User: The target is a rubrerythrin diiron-binding domain-containing protein from Bacteria, and the binder is a 65-residue minibinder.
Target sequence: MSKANHRVHREILCSLRSGSDHTRGRIRRTAMIRGDEDIAEGLLNAFRLEKGAHAFYEAASERVQDRSAVEMFRKLADVEERHMHDVYDLYHAFIGDRGPVPFPEFKEKMPAEYTESGKTIEAALSDVQGRFFMDAKEVLRVALQEESSALDLYTRMAERSEDPGTAALYRQLSGEEEEHKSMIEKTLKGL
Starting binder sequence, the first baseline: MTYASALADFREFKASMLAYIERVRREGGGSAASRRREERLRRVDRVLSGLLERRLERLAAREAA

The two are predicted to dock like this:
């Protein structure tokens, strides 16, 4: 058990160097988290998704001119930064790391990943990155799609988790995504 | 998510985690592997409890505003 956790940690560190090739197929093809290795991979996937959300909201805050939308996207980016810290703490508590990579280095090496909502996260970023200034409604609609996809994913992961800690984590994340969705919907209606 | 629903979720988590840790201890028969699994679960319980308590505080503050 201890050797298996150490090996999973080392494999994850290796994937941090090589980029994102380990993240897309494994977690999305697994309908439920199984064993210790599946749980650890699920937490790393959650981290990658939170990093992707943070990057999206940061980019959105730089690409819109409406001041209330800018303030909302900055607030959401700060929330996603907190989520990254939370998931990082849980991952290292789960594996029992004796000398964890410090958070800034861990974050830097982890690839950003985005939800599967019928569009890849690269497509959502292209919609934002391809424009110097973007219409706030357009960006809010993309954000709403991403939050809806994340909510669905975390809800399903909570339902399929056998571990009470993992289930509670995913319920917390889904609840926060639901709140983000509501905020985006209200902002969109006010434009 | 409301404060009330988050509090219900937190209480369910604490009860479920306690029961799960006890089951792991009972079924493991005192083996080294069982003790390591129990230690992991207790670490996760501690960290996640802290995260959930801070979330409850944020939700309480937001609903009071």
């Amino acid at each position: 058990m201890s050797k298996a956790n150490h090996r999973v940690h080392r494999e994850i560190l290796c994937s941090l160097r090589s980029g994102s090739d380990h993240t897309r197929g494994r977690i999305r093809r697994t309908a439920m988290i199984r064993g210790d290795e599946d749980i650890a991979e699920g937490l790393l996937n959650a981290f990658r998704l939170e990093k992707g959300a943070h990057a999206f909201y940061e980019a959105a805050s730089e690409r819109v001119q409406d001041r209330s939308a800018v303030e909302m996207f900055r607030k959401l980016a700060d929330v996603e930064e907190r989520h990254m810290h939370d998931v990082y703490d849980l991952y290292h508590a789960f594996i029992g790391d004796r000398g964890p990579v410090p958070f800034p280095e861990f974050k830097e090496k982890m690839p950003a990943e985005y939800t599967e909502s019928g569009k890849t996260i690269e497509a959502a970023l292209s919609d934002v990155q391809g424009r110097f200034f973007m219409d706030a409604k357009e960006v809010l609609r993309v954000a709403l799609q991403e939050e809806s996809s994340a909510l669905d994913l975390y809800t399903r992961m909570a339902e399929r988790s056998e571990d009470p800690g993992t289930a509670a984590l995913y319920r917390q994340l889904s609840g926060e995504e639901e709140e983000h969705k509501s905020m985006i919907e209200k902002t969109l209606k006010g434009l | 998510m409301t404060y009330a629903s988050a509090l219900a979720d937190f209480r369910e988590f604490k009860a479920s985690m306690l029961a799960y840790i006890e089951r792991v201890r009972r079924e493991g028969g005192g083996s080294a592997a069982s003790r390591r699994r129990e230690e992991r679960l207790r670490r996760v319980d501690r960290v996640l409890s802290g995260l959930l308590e801070r979330r409850l505080e944020r939700l309480a503050a937001r609903e009071a505003a």
Structures and binding verdicts alike come from computer modelling, not from measurement. Each replacement is made on the baseline, meaning the best design so far. The first round is p.Arg55His, in the binder's helix 2, where Arg55 packs against the target's Glu176 and forms a salt bridge with it. Can you tell me whether p.Arg55His improves or worsens binding to the target?

Expert: It worsens it, and by a large margin, according to the prediction. The model finds no dependable placement for the variant, so no new contacts can be read for His55. A likely reason is charge: histidine is smaller than arginine and mostly neutral near neutral pH, so it is a weaker partner for the acidic Glu176. Arg55 stays.

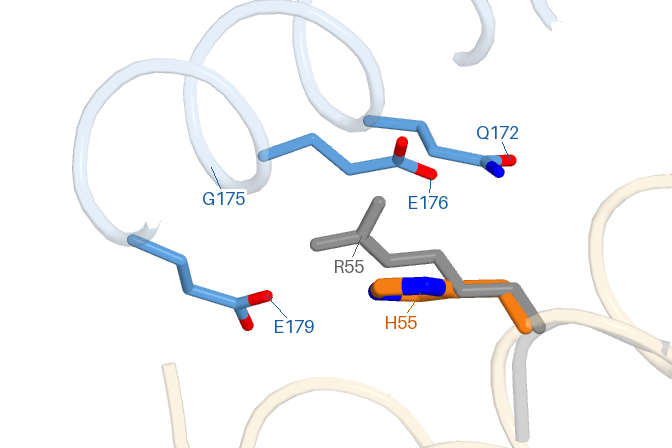
Close-up of p.Arg55His, with the old side chain in gray, the new one in orange and target residues Gln172, Gly175, Glu176 and Glu179 in blue. Throughout, dashed lines are the polar contacts of just the one model drawn; the description keeps to bonds found in a majority of the models.

User: Next is p.Leu51Phe, also in helix 2. Leu51 packs on the target's Asp86. Would p.Leu51Phe be a gain or a loss for binding to the target?

Expert: A loss, by the prediction, and a plain one. Phe51 still packs on Asp86 and reaches Asp89 as well, so the variant is predicted to bind worse despite touching more. Perhaps the bulkier aromatic ring is a poor match for two acidic neighbors that offer it no charge partner. The baseline keeps Leu51.

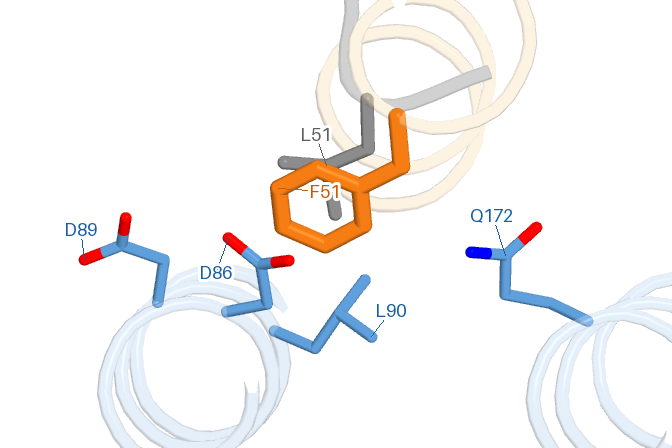
Close-up of p.Leu51Phe beside target residues Asp86, Asp89, Leu90 and Gln172.

User: Now p.Leu48Tyr. In the baseline, Leu48 lies against the target's Leu90, Gly165 and Leu169. Assuming the p.Leu48Tyr variant were built, would it beat the running best at binding the target?

Expert: Probably not; the two are predicted to be about even, so the baseline is unchanged. Tyr48 does bring new polar contacts: its side chain hydrogen-bonds to the backbone of the target's Ala168 and Leu169 and to Gln172, while packing on Ala168 and Leu169. But it gives up Leu90 and Gly165, and elsewhere in the binder Arg43 loses its packing on Ala93 and Leu52 its packing on Gln172. The gains and losses may roughly cancel.

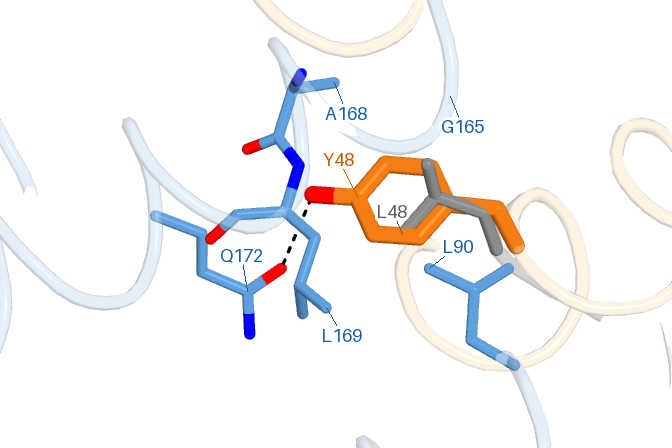
Close-up of p.Leu48Tyr beside target residues Leu90, Gly165, Ala168, Leu169 and Gln172.

User: The following round is p.Arg40Ala, nearer the start of helix 2. Arg40 has a salt bridge with the target's Asp36, a side-chain hydrogen bond to the backbone of Phe94, and packing on Phe94. I would like to ask, if you don't mind, whether p.Arg40Ala is bad news for the binding of the binder.

Expert: Yes, it's bad news, with a large predicted loss. The modelled complex no longer settles into a trustworthy arrangement, so Ala40 has no contacts worth quoting. Alanine is small and uncharged; it can neither pair with Asp36 nor make the side-chain hydrogen bond, which probably accounts for much of the drop. Arg40 remains in the baseline.

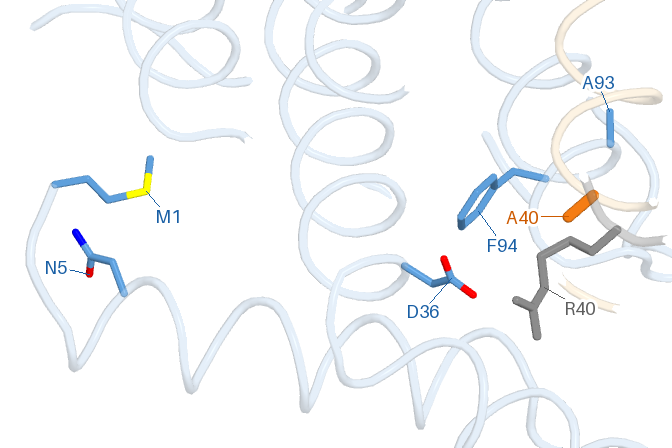
Close-up of p.Arg40Ala beside target residues Met1, Asn5, Asp36, Ala93 and Phe94.

User: Then p.Arg58Lys, which keeps the positive charge. Arg58 sits in a mixed spot: it makes a salt bridge with the target's Glu176 and packs on Arg82, whose like charge is close by. Would you kindly tell me whether the p.Arg58Lys variant is a gain or a loss for binding, in your view?

Expert: Seemingly a loss, a plain one in the prediction. Lys58 remains near the like charge of Arg82, but the packing there and the salt bridge with Glu176 are both gone. The shorter, slimmer lysine seems to keep the drawback of this spot without its compensation. Arg58 is kept.

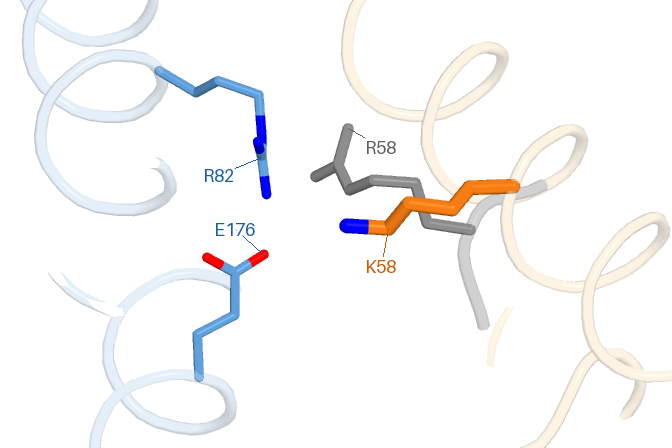
Close-up of p.Arg58Lys beside target residues Arg82 and Glu176.

User: Round six is p.Arg36Glu, a full reversal of charge early in helix 2. Arg36 has no steady contact with the target. Can you tell me whether p.Arg36Glu improves or worsens binding to the target?

Expert: It improves it, plainly, in the prediction, and Glu36 joins the baseline. The new residue has no steady target contact either, so the contacts don't explain the gain. One possibility lies within the binder: Arg36 is flanked by Arg35 and Arg37, and removing its positive charge may ease the crowding of like charges.

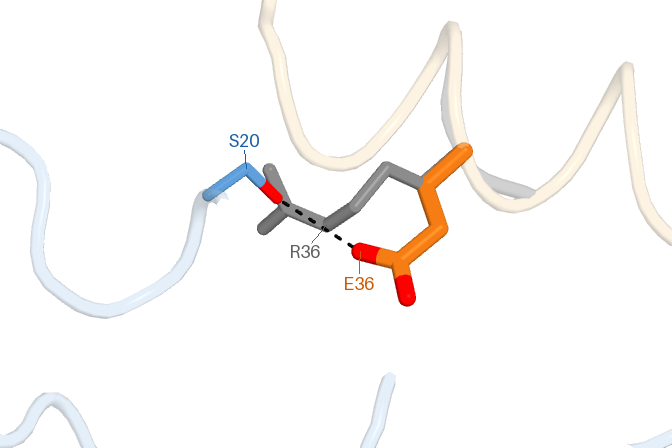
Close-up of p.Arg36Glu, with the old binder laid onto the new pose and target residue Ser20 drawn.

User: On that new baseline comes p.Leu52Lys. Leu52 packs on the target's Gln172. Would p.Leu52Lys be a gain or a loss for binding to the target?

Expert: A loss, and a large one as predicted. No reliable pose emerges for Lys52, which leaves its contacts unknown. Swapping an apolar side chain for a charged one is a likely part of the trouble, though a single contact with Gln172 hardly explains so big a drop. Leu52 stays.

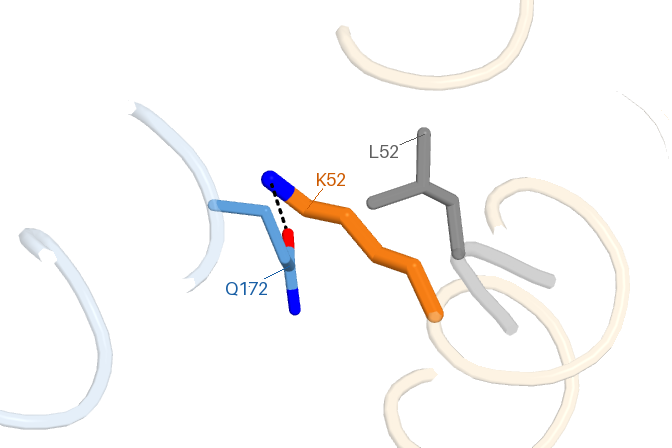
Close-up of p.Leu52Lys beside target residue Gln172.

User: Position 48 returns with p.Leu48Met. In the current baseline, Leu48 packs on the target's Gly165, Ala168 and Leu169. Assuming the p.Leu48Met variant were built, would it beat the running best at binding the target?

Expert: Most likely, yes; the model predicts a plain gain, and Met48 enters the baseline alongside Glu36. Met48 packs on Leu90, Ala168 and Leu169, exchanging Gly165 for Leu90. Methionine is apolar like leucine but longer and more flexible, which may suit this greasy patch.

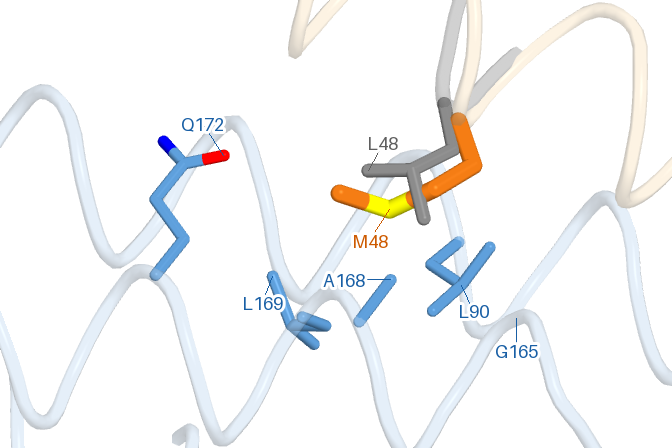
Close-up of p.Leu48Met beside target residues Leu90, Gly165, Ala168, Leu169 and Gln172.

User: Next, p.Arg37Thr, beside the replaced position 36. Arg37 has no steady contact with the target. I would like to ask, if you don't mind, whether p.Arg37Thr is bad news for the binding of the binder.

Expert: Yes, it's bad news: the predicted loss is large. The model cannot place the variant with any confidence, so nothing can be said about what Thr37 touches. Since Arg37 wasn't holding the target in the first place, the contacts give no explanation. The baseline keeps Arg37.

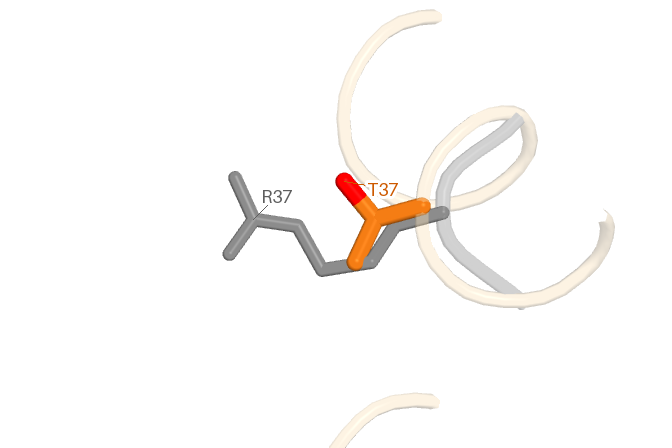
Close-up of p.Arg37Thr, with the variant laid onto the earlier design's pose and no target residue close enough to be drawn.

User: Back to position 52, with p.Leu52Gln, polar but uncharged. In this baseline Leu52 makes only marginal contact with the target's Gln172. Would you kindly tell me whether the p.Leu52Gln variant is a gain or a loss for binding, in your view?

Expert: Seemingly a loss, and again a large one in the prediction. Gln52 comes without a pose firm enough to interpret. Because lysine and glutamine both fail here by the model's reckoning, charge alone is not the issue; the shared change is from apolar to polar, so the position probably needs a greasy side chain. Leu52 is retained.

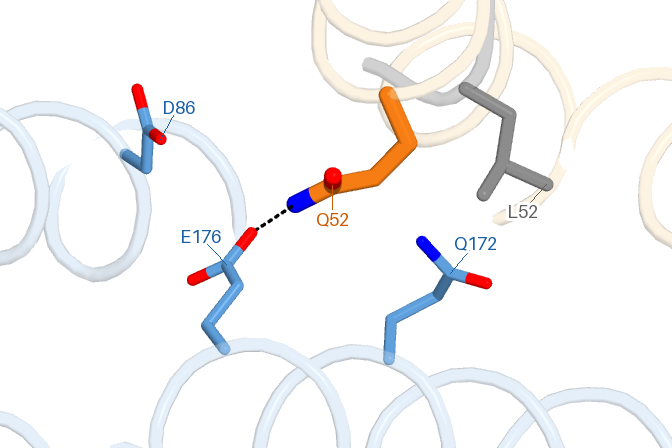
Close-up of p.Leu52Gln beside target residues Asp86, Gln172 and Glu176.

User: Position 51 comes up again, this time as p.Leu51Ile. Leu51 still packs on the target's Asp86. Can you tell me whether p.Leu51Ile improves or worsens binding to the target?

Expert: It improves it, with a plain predicted gain, so Ile51 is carried forward with Glu36 and Met48. Ile51 packs on Asp86 just as leucine did, while the binder's Arg54 gains a salt bridge with that same Asp86. That added pairing of opposite charges is a likely contributor. Unlike phenylalanine, isoleucine adds no bulk here.

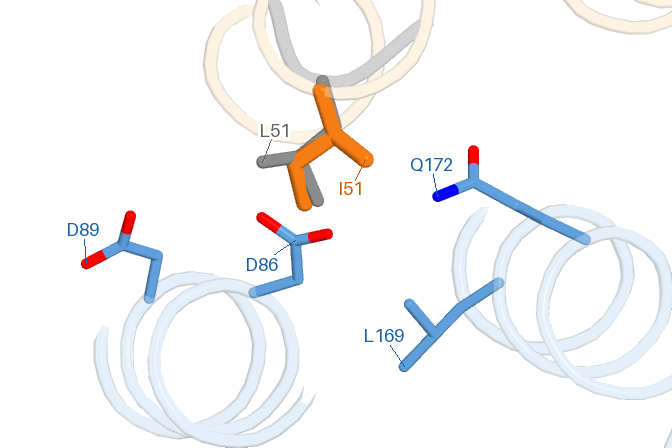
Close-up of p.Leu51Ile beside target residues Asp86, Asp89, Leu169 and Gln172.

User: With the baseline changed, p.Arg37Thr is tried once more. Arg37 still has no steady target contact. Would p.Arg37Thr be a gain or a loss for binding to the target?

Expert: A loss, as large in the prediction as before. Once more the variant lacks a credible modelled pose, and its contacts cannot be read. The result holds on two baselines, yet the interface still offers no reason for it. Arg37 stays.

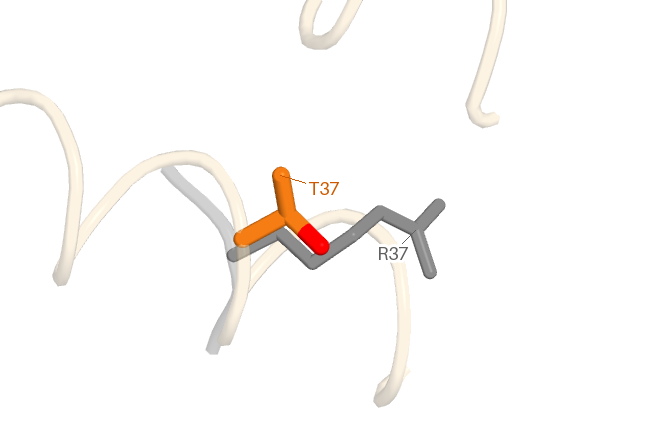
Close-up of p.Arg37Thr on the newer baseline, with the variant laid onto the earlier design's pose and no target residue close enough to be drawn.

User: Now p.Glu36Gln, which removes the negative charge introduced earlier. Glu36 has no steady contact with the target. Assuming the p.Glu36Gln variant were built, would it beat the running best at binding the target?

Expert: Probably not; they'd be about even, by the prediction, and Glu36 is kept. Gln36 also lacks a steady target contact, though Phe13 in helix 1 now packs on the target's Gly165. The tie suggests that a negative charge at 36 is not essential, which fits the idea that losing arginine's positive charge is what helped.

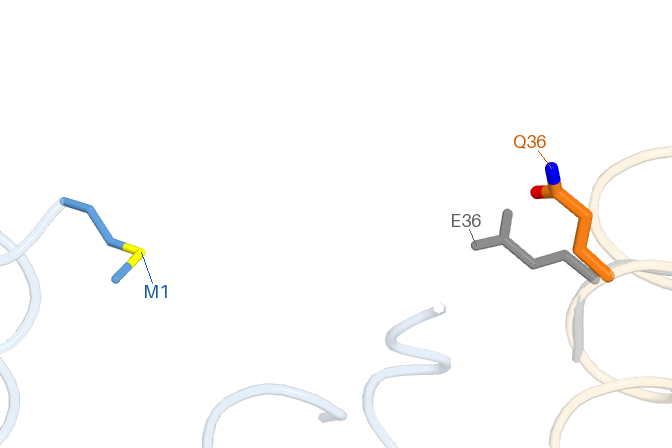
Close-up of p.Glu36Gln with target residue Met1 drawn.

User: Moving to helix 1, the replacement is p.Ser5Glu. Ser5 has no steady target contact. I would like to ask, if you don't mind, whether p.Ser5Glu is bad news for the binding of the binder.

Expert: No, neither good nor bad; predicted binding is about the same, and the baseline keeps Ser5. Glu5 makes no steady contact itself, although the binder's Asp9 picks up a salt bridge with the target's Arg171. That extra pairing evidently brings no clear predicted benefit, and the contacts don't say why.

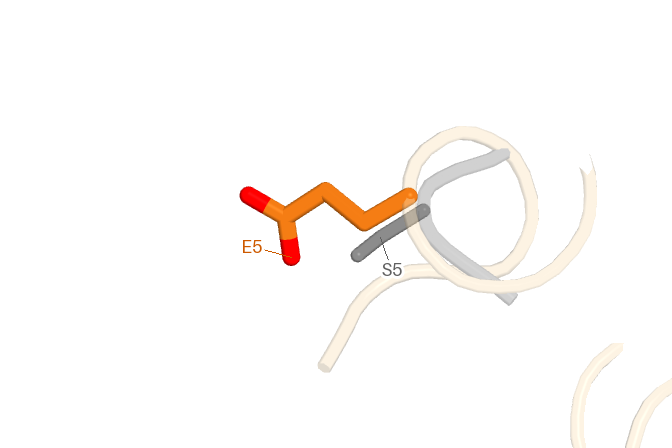
Close-up of p.Ser5Glu, with no target residue close enough to be drawn.

User: Then p.Met17Thr, also in helix 1, where Met17 packs on the target's Pro164. Would you kindly tell me whether the p.Met17Thr variant is a gain or a loss for binding, in your view?

Expert: Seemingly neither; the prediction calls it a wash, and Met17 stays. Thr17 only grazes Pro164, as might be expected of a smaller, more polar side chain. The packing lost here probably counts for little in the whole interface.

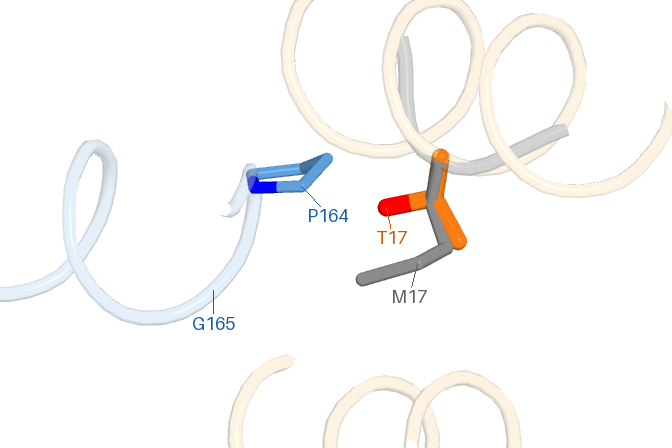
Close-up of p.Met17Thr beside target residues Pro164 and Gly165.

User: Which design is the overall best, then?

Expert: The baseline carrying p.Arg36Glu, p.Leu48Met and p.Leu51Ile, which is predicted to bind far better than the starting design.
Final binder sequence: MTYASALADFREFKASMLAYIERVRREGGGSAASREREERLRRVDRVMSGILERRLERLAAREAA

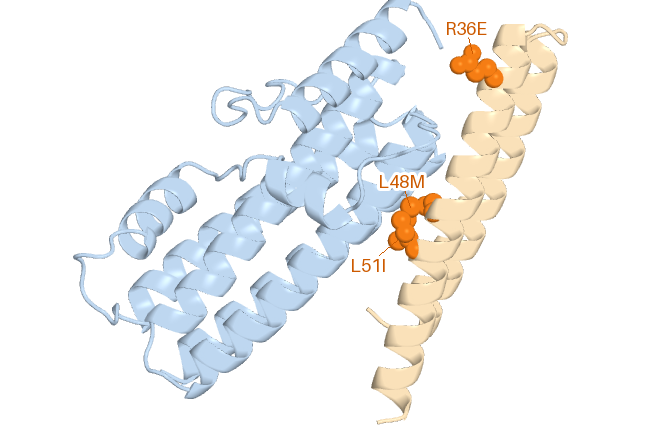
The whole final complex, with the target in pale blue, the binder in pale orange and the side chains that differ from the start as orange spheres.

User: What does this target want from a binder?

Expert: The predictions favor a helix 2 that combines a greasy strip with well-placed arginines. Position 48 does best with flexible, apolar methionine against the target's Leu90, Ala168 and Leu169; tyrosine there only matches leucine. Position 51 favors isoleucine over leucine, and phenylalanine looks too bulky, though it was tried on an earlier baseline. Position 52 should stay leucine, avoiding lysine and glutamine. Val44 and Val47 also pack on the target around Leu90 and Ala93, but no replacement tests them.

Arginine is favored at 40, facing Asp36 and Phe94; at 55, near Gln172 and Glu176; and at 58, where it pairs with Glu176 beside Arg82. Alanine at 40, histidine at 55 and lysine at 58 are all predicted to cost binding. Arg37 should also stay rather than become threonine, for reasons the contacts don't show. At 36, glutamate or glutamine serves about equally well, and glutamate is predicted to beat arginine. Helix 1 adds packing on Pro164 and Ala168, but looks more forgiving at the two positions tried, 5 and 17.